Antibody substitutions at the surface of a plasmid stabilization protein

The target is a bacterial plasmid stabilization protein: MAKYRVAFSDRAKKEMLSLSEETFNRIAEGCKRLEENPIPDGKHIKKLKGYESLFRLRVGDYRIVFHWKGSEVNIATILTRQDFGKKY

The starting antibody Fv, numbered sequentially along each chain, is: VH: QVQLVESGGGVVQPGRSLRLSCAASGFTISDYDMHWVRQAPGKGLEWVALIGYDEDEKYYADSVKGRFTISRDNSKNTVYLQVNTLRAEDTALYYCARAFTIFSDLLPSVLKYWGQGTLVTVSS VL: QSVLTQPPSVSAAPGQMVTISCSGSSSNIDIDGVSWYQHLPGTAPKLLIYDASRRPSGIPDRFSGSKSGTSVTLGITGLQTGDEADYYCGTSVDSSSPLVFGGGTKLTVL

All structures and statements about binding here come from computation, not from experiment.

Design 1. The substitution is heavy K112→R, in CDR-H3, where the lysine forms a salt bridge with E21 on a target helix. The design outperforms the starting antibody in silico, and R112 is carried forward. Arginine keeps the salt bridge and also packs against E21, while light S57 gains a hydrogen bond to the same glutamate. The broad, flat guanidinium group probably engages the carboxylate more fully than lysine's amine does.

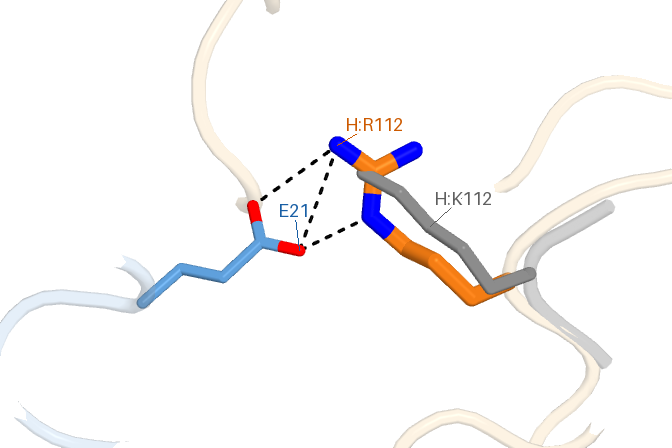
Heavy K112→R beside target E21, with the old side chain in gray, the new one in orange and the target in blue. In every panel, a dashed line is a polar contact in that particular model; some don't hold up in repeat predictions, and the text doesn't count them.

Design 2. Heavy F100→D + T101→S changes neighbors in CDR-H3: F100 rests against target E21 and F24, and T101 against F24. Computed binding falls far below that of the best design so far. The antibody can no longer be placed reliably on the target. Trading an aromatic ring for a negative charge next to E21 is a plausible cause, though this design cannot separate the substitutions.

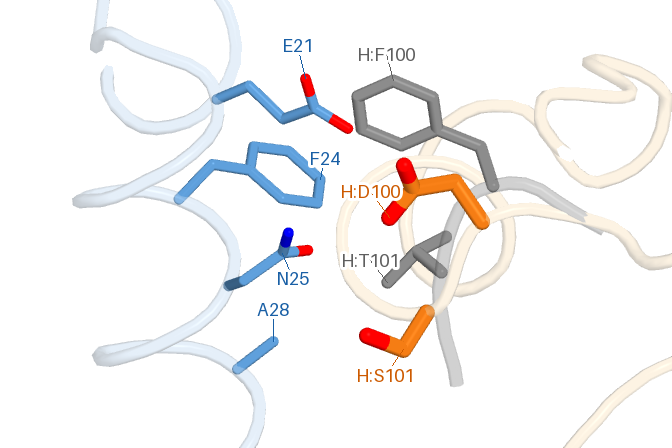
Heavy F100→D + T101→S laid onto the earlier design's pose, with target E21, F24, N25 and A28.

Design 3. In heavy T101→M + L106→Q, the threonine contacts target F24, and the leucine, also in CDR-H3, sits against target F8, K13 and F24. This pair underperforms badly in silico. No dependable binding geometry emerges. Methionine may crowd its site, or glutamine's polar amide may suit the aromatic surface poorly; either or both could be responsible.

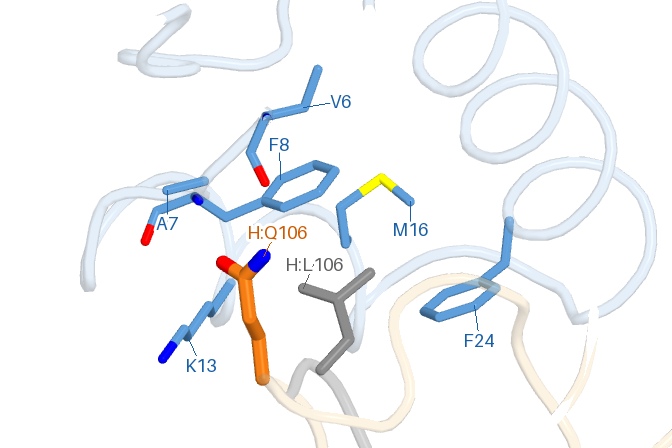
Heavy L106→Q laid onto the earlier design's pose, with target V6, A7, F8, K13, M16 and F24.

Design 4. Heavy L107→E replaces a CDR-H3 leucine that lies against L17 of the target. Computed binding goes down sharply, and the predicted arrangement of the complex becomes uncertain. Two leucines can shield each other from water, whereas a glutamate here would probably have to shed water with no positive partner to compensate.

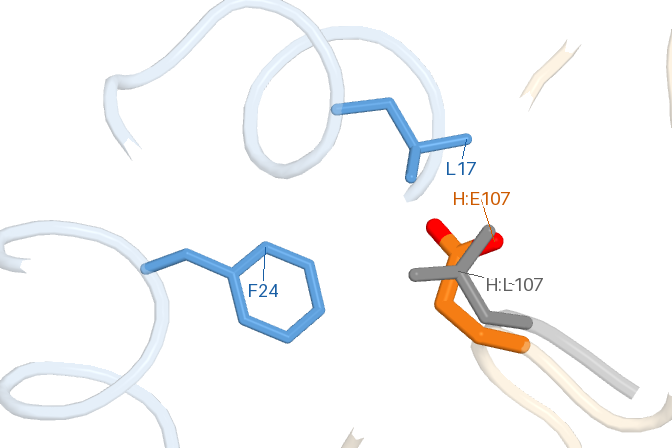
Heavy L107→E laid onto the earlier design's pose, with target L17 and F24.

Design 5. Heavy L106→D alters only the leucine that meets target F8, K13 and F24. The result is a large drop in computed binding, with no trustworthy model of the complex. Although target K13 offers a positive charge, the short aspartate presumably cannot replace nonpolar contact with the phenylalanines. The same need for a hydrophobic side chain would fit the glutamine in design 3.

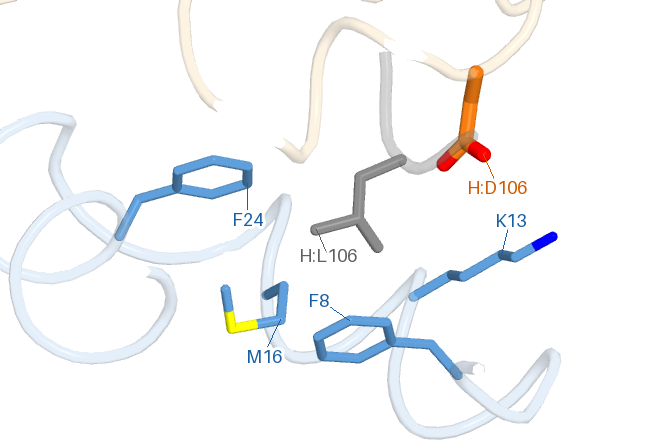
Heavy L106→D laid onto the earlier design's pose, with target F8, K13, M16 and F24.

Design 6. Light R54→K falls in CDR-L2, where the arginine hydrogen-bonds to the backbone of target L17, S18 and L19 and leans on S18. Computed binding is about level with the best design so far, so arginine stays. Lysine only grazes L17. The lost hydrogen bonds apparently add little, perhaps because water can satisfy these backbone groups equally well.

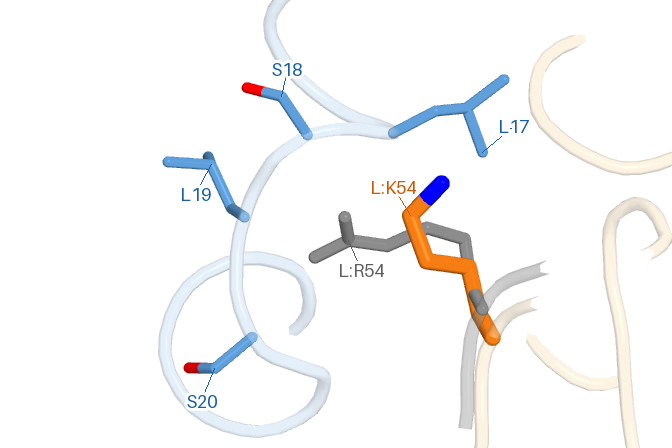
Light R54→K with target L17, S18, L19 and S20.

Design 7. Heavy R112→H exchanges the arginine that packs and pairs with target E21. The design underperforms by a wide margin in silico. Histidine hardly reaches E21, and hydrogen bonds from light R54 to the target S18 backbone and from light S57 to E21 disappear too. Shorter and mostly neutral, histidine probably lacks the reach and charge that both lysine and arginine supply.

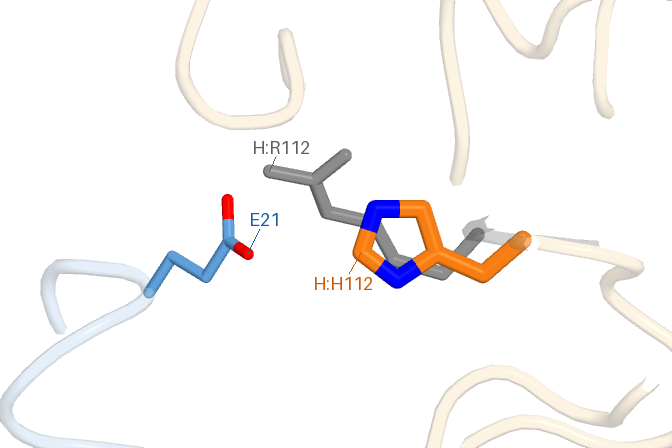
Heavy R112→H with target E21.

Design 8. Light V93→G removes a CDR-L3 side chain that has no persistent contact with the target. Computed binding is essentially unchanged, and the substitution is not kept. Glycine makes no steady contact either, and any flexibility it adds seems unimportant to this interface.

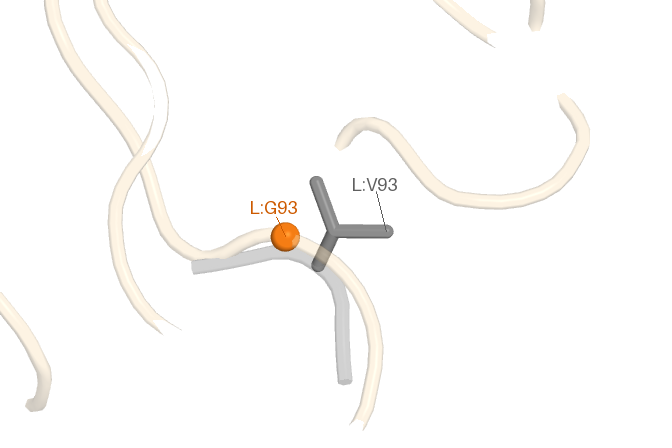
Light V93→G, with no target residue near enough to be drawn.

Design 9. Heavy F103→Q + R112→N involves two CDR-H3 positions. F103 nestles among target V6 and F8, on a strand, and A28, C31 and K32, on a helix; R112 pairs with target E21. Computed binding goes down steeply, and the antibody has no well-defined placement. The pair removes both a large hydrophobic ring and a salt bridge, so the share of each in the loss is unknown.

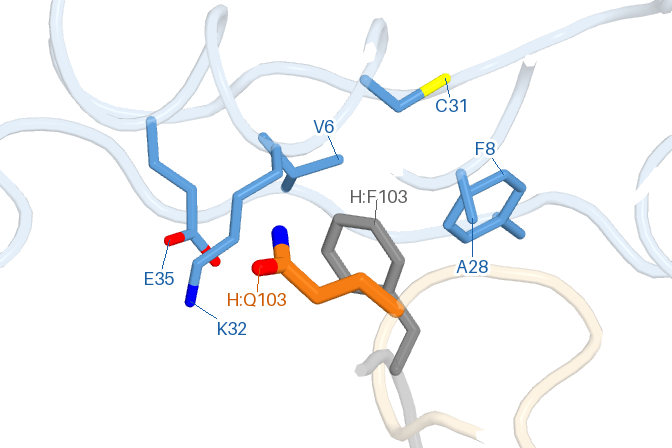
Heavy F103→Q laid onto the earlier design's pose, with target V6, F8, A28, C31, K32 and E35.

Design 10. Heavy T101→S + light S97→N combines a position touching target F24 with a CDR-L3 position that has no lasting target contact. In silico the design matches the best design so far, and neither substitution is retained. Serine still meets F24, while the asparagine remains unengaged. Threonine's methyl group thus looks dispensable, which points toward heavy F100→D as the main problem in design 2.

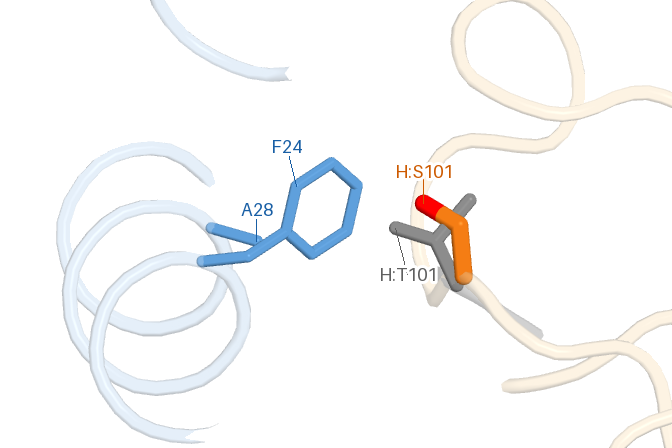
Heavy T101→S with target F24 and A28.

Design 11. Heavy T101→S + light R54→K pairs the threonine against target F24 with the arginine bonded to the target backbone at L17, S18 and L19. Computed binding holds roughly steady, and the best design so far stands. Serine keeps its contact with F24, and lysine again just brushes L17. Both conservative substitutions seem to be tolerated even together.

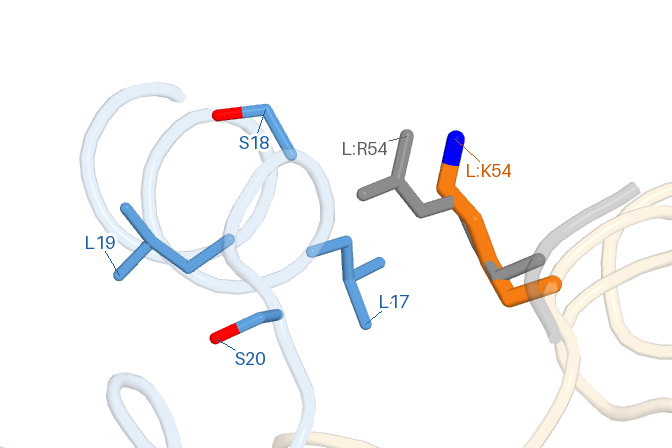
Light R54→K with target L17, S18, L19 and S20.

Design 12. Heavy D54→S + D105→S replaces an aspartate in CDR-H2 with no stable target contact and one in CDR-H3 that lightly touches target K13. Computed binding goes up, and both serines join R112 in the best design so far. S54 remains out of steady contact and S105 only skims K13, so the contacts do not explain the gain. Removing charges that lack firm partners might help, but neither substitution is tested alone.

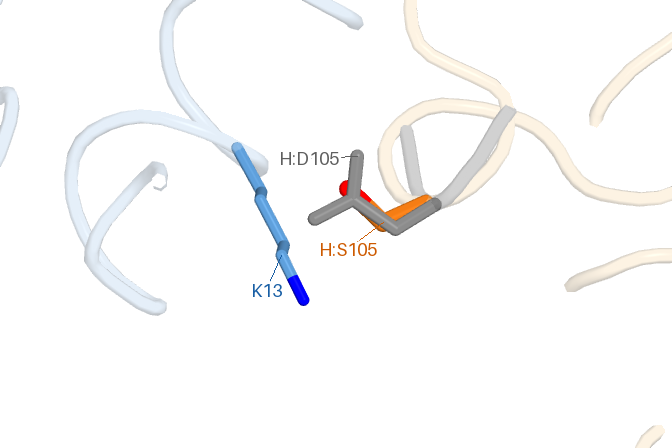
Heavy D105→S with target K13.

Design 13. Light D51→E lengthens a CDR-L2 side chain that rests on target L17. The design underperforms the best design so far in silico and is set aside. Glutamate still contacts L17, heavy L107 gains contact with target F24, and light R54 loses its hydrogen bond to the target S18 backbone. The longer acid may disturb the local fit, but that lost bond is a weak explanation, since design 6 gives it up at no evident cost.

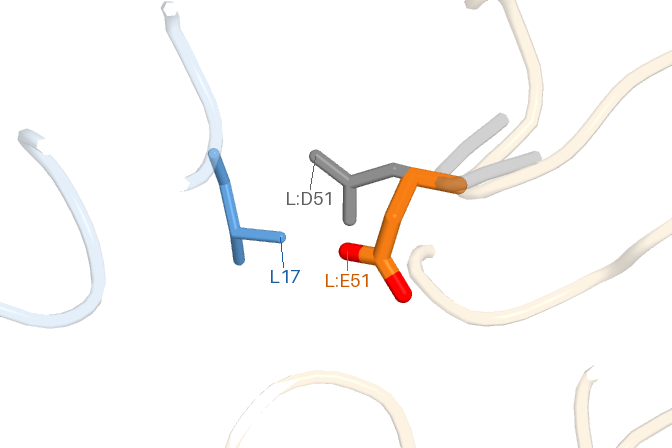
Light D51→E with target L17.

Design 14. Heavy Y53→R changes a CDR-H2 tyrosine that makes only glancing contact with target K32 and E35. It outperforms the best design so far in silico and is carried forward. Arginine forms a salt bridge with E35, while heavy I102 loses contact with target A28. A long, positive side chain probably turns a marginal contact into a useful charge pair, enough to outweigh the lost packing.

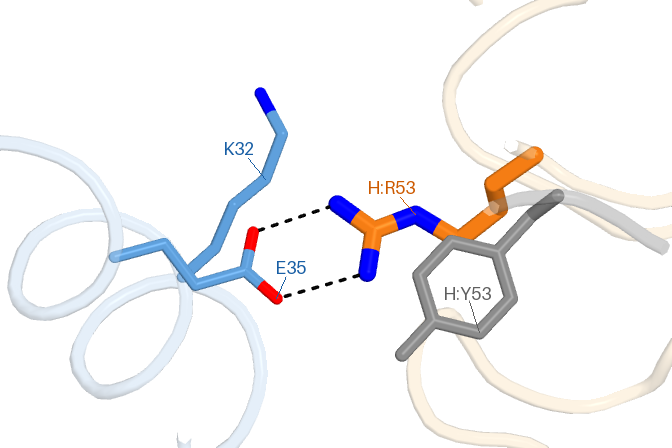
Heavy Y53→R with target K32 and E35.

Design 15. Heavy T28→S + light G33→S modifies CDR-H1 and CDR-L1 at positions without sustained target contact. There is no appreciable change in computed binding, and the pair is not adopted. Neither serine engages the target, which probably accounts for the result. Heavy D31 stops packing against target K32, with no apparent penalty.

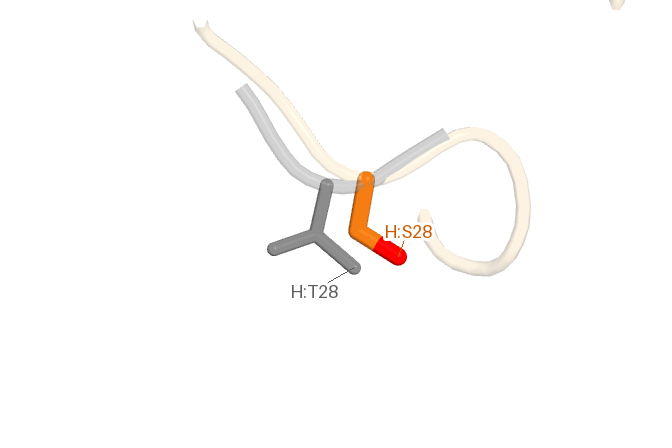
Heavy T28→S, with no target residue near enough to be drawn.

Design 16. Heavy D31→N + R112→N neutralizes two residues that form salt bridges: D31, in CDR-H1, with target K32, and R112 with target E21. Computed binding goes down markedly. N31 still lies against K32 but forms no salt bridge, N112 has no steady contact, and heavy L106 picks up contact with target M16. The missing charge pairs are the likely cause. Design 7 suggests that losing R112 could suffice, so the value of D31 remains unresolved.

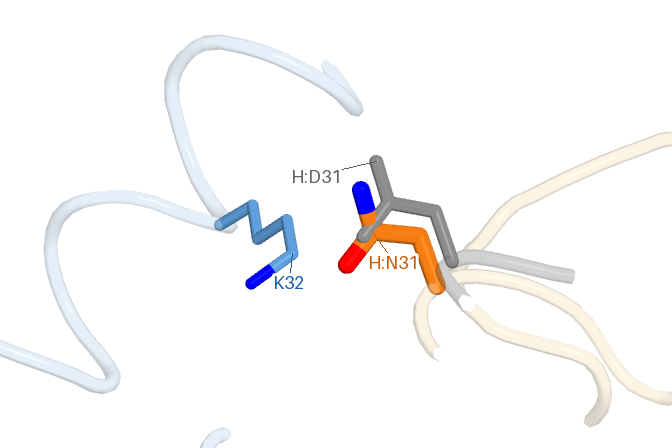
Heavy D31→N with target K32.

The best overall is design 14, which carries heavy Y53→R + D54→S + D105→S + K112→R and far outperforms the starting antibody in silico. Its interface is predicted with confidence, and its sequence is: VH: QVQLVESGGGVVQPGRSLRLSCAASGFTISDYDMHWVRQAPGKGLEWVALIGRSEDEKYYADSVKGRFTISRDNSKNTVYLQVNTLRAEDTALYYCARAFTIFSSLLPSVLRYWGQGTLVTVSS VL: QSVLTQPPSVSAAPGQMVTISCSGSSSNIDIDGVSWYQHLPGTAPKLLIYDASRRPSGIPDRFSGSKSGTSVTLGITGLQTGDEADYYCGTSVDSSSPLVFGGGTKLTVL

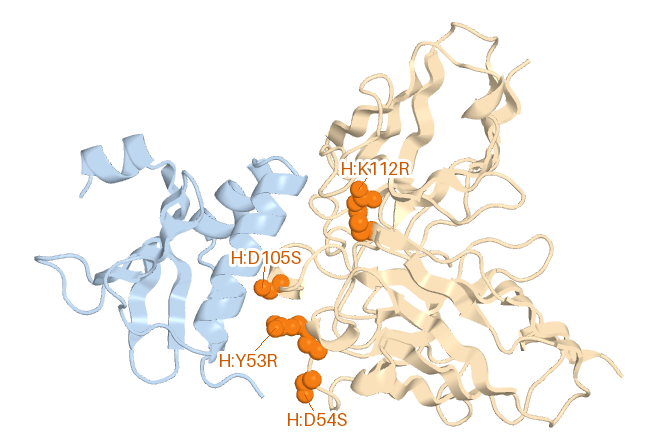
The final complex, with the target in pale blue, the antibody in pale orange and side chains that differ from the start as orange spheres.

Against this target, the predictions favor a hydrophobic CDR-H3 flanked by charge pairs. Heavy L106 covers target F8 and F24, heavy L107 meets target L17, and an acid at either position sharply lowers computed binding. Heavy F100, on target F24, and heavy F103, between the target's strand and helix, also appear best kept aromatic, though each is changed only alongside another residue.

Around this core, the predictions favor arginine at heavy 112 for target E21 and at heavy 53 for target E35. Heavy D31 opposite target K32 is worth keeping on less direct evidence, and serines at heavy 54 and 105 are favored as a pair. Heavy 101 accepts serine and light 54 accepts lysine, while the substitutions tried at heavy 28 and light 33, 93 and 97 make little difference. The changes to avoid are polar or acidic groups in the hydrophobic core, a short, neutral side chain facing target E21, and lengthening light D51 to glutamate.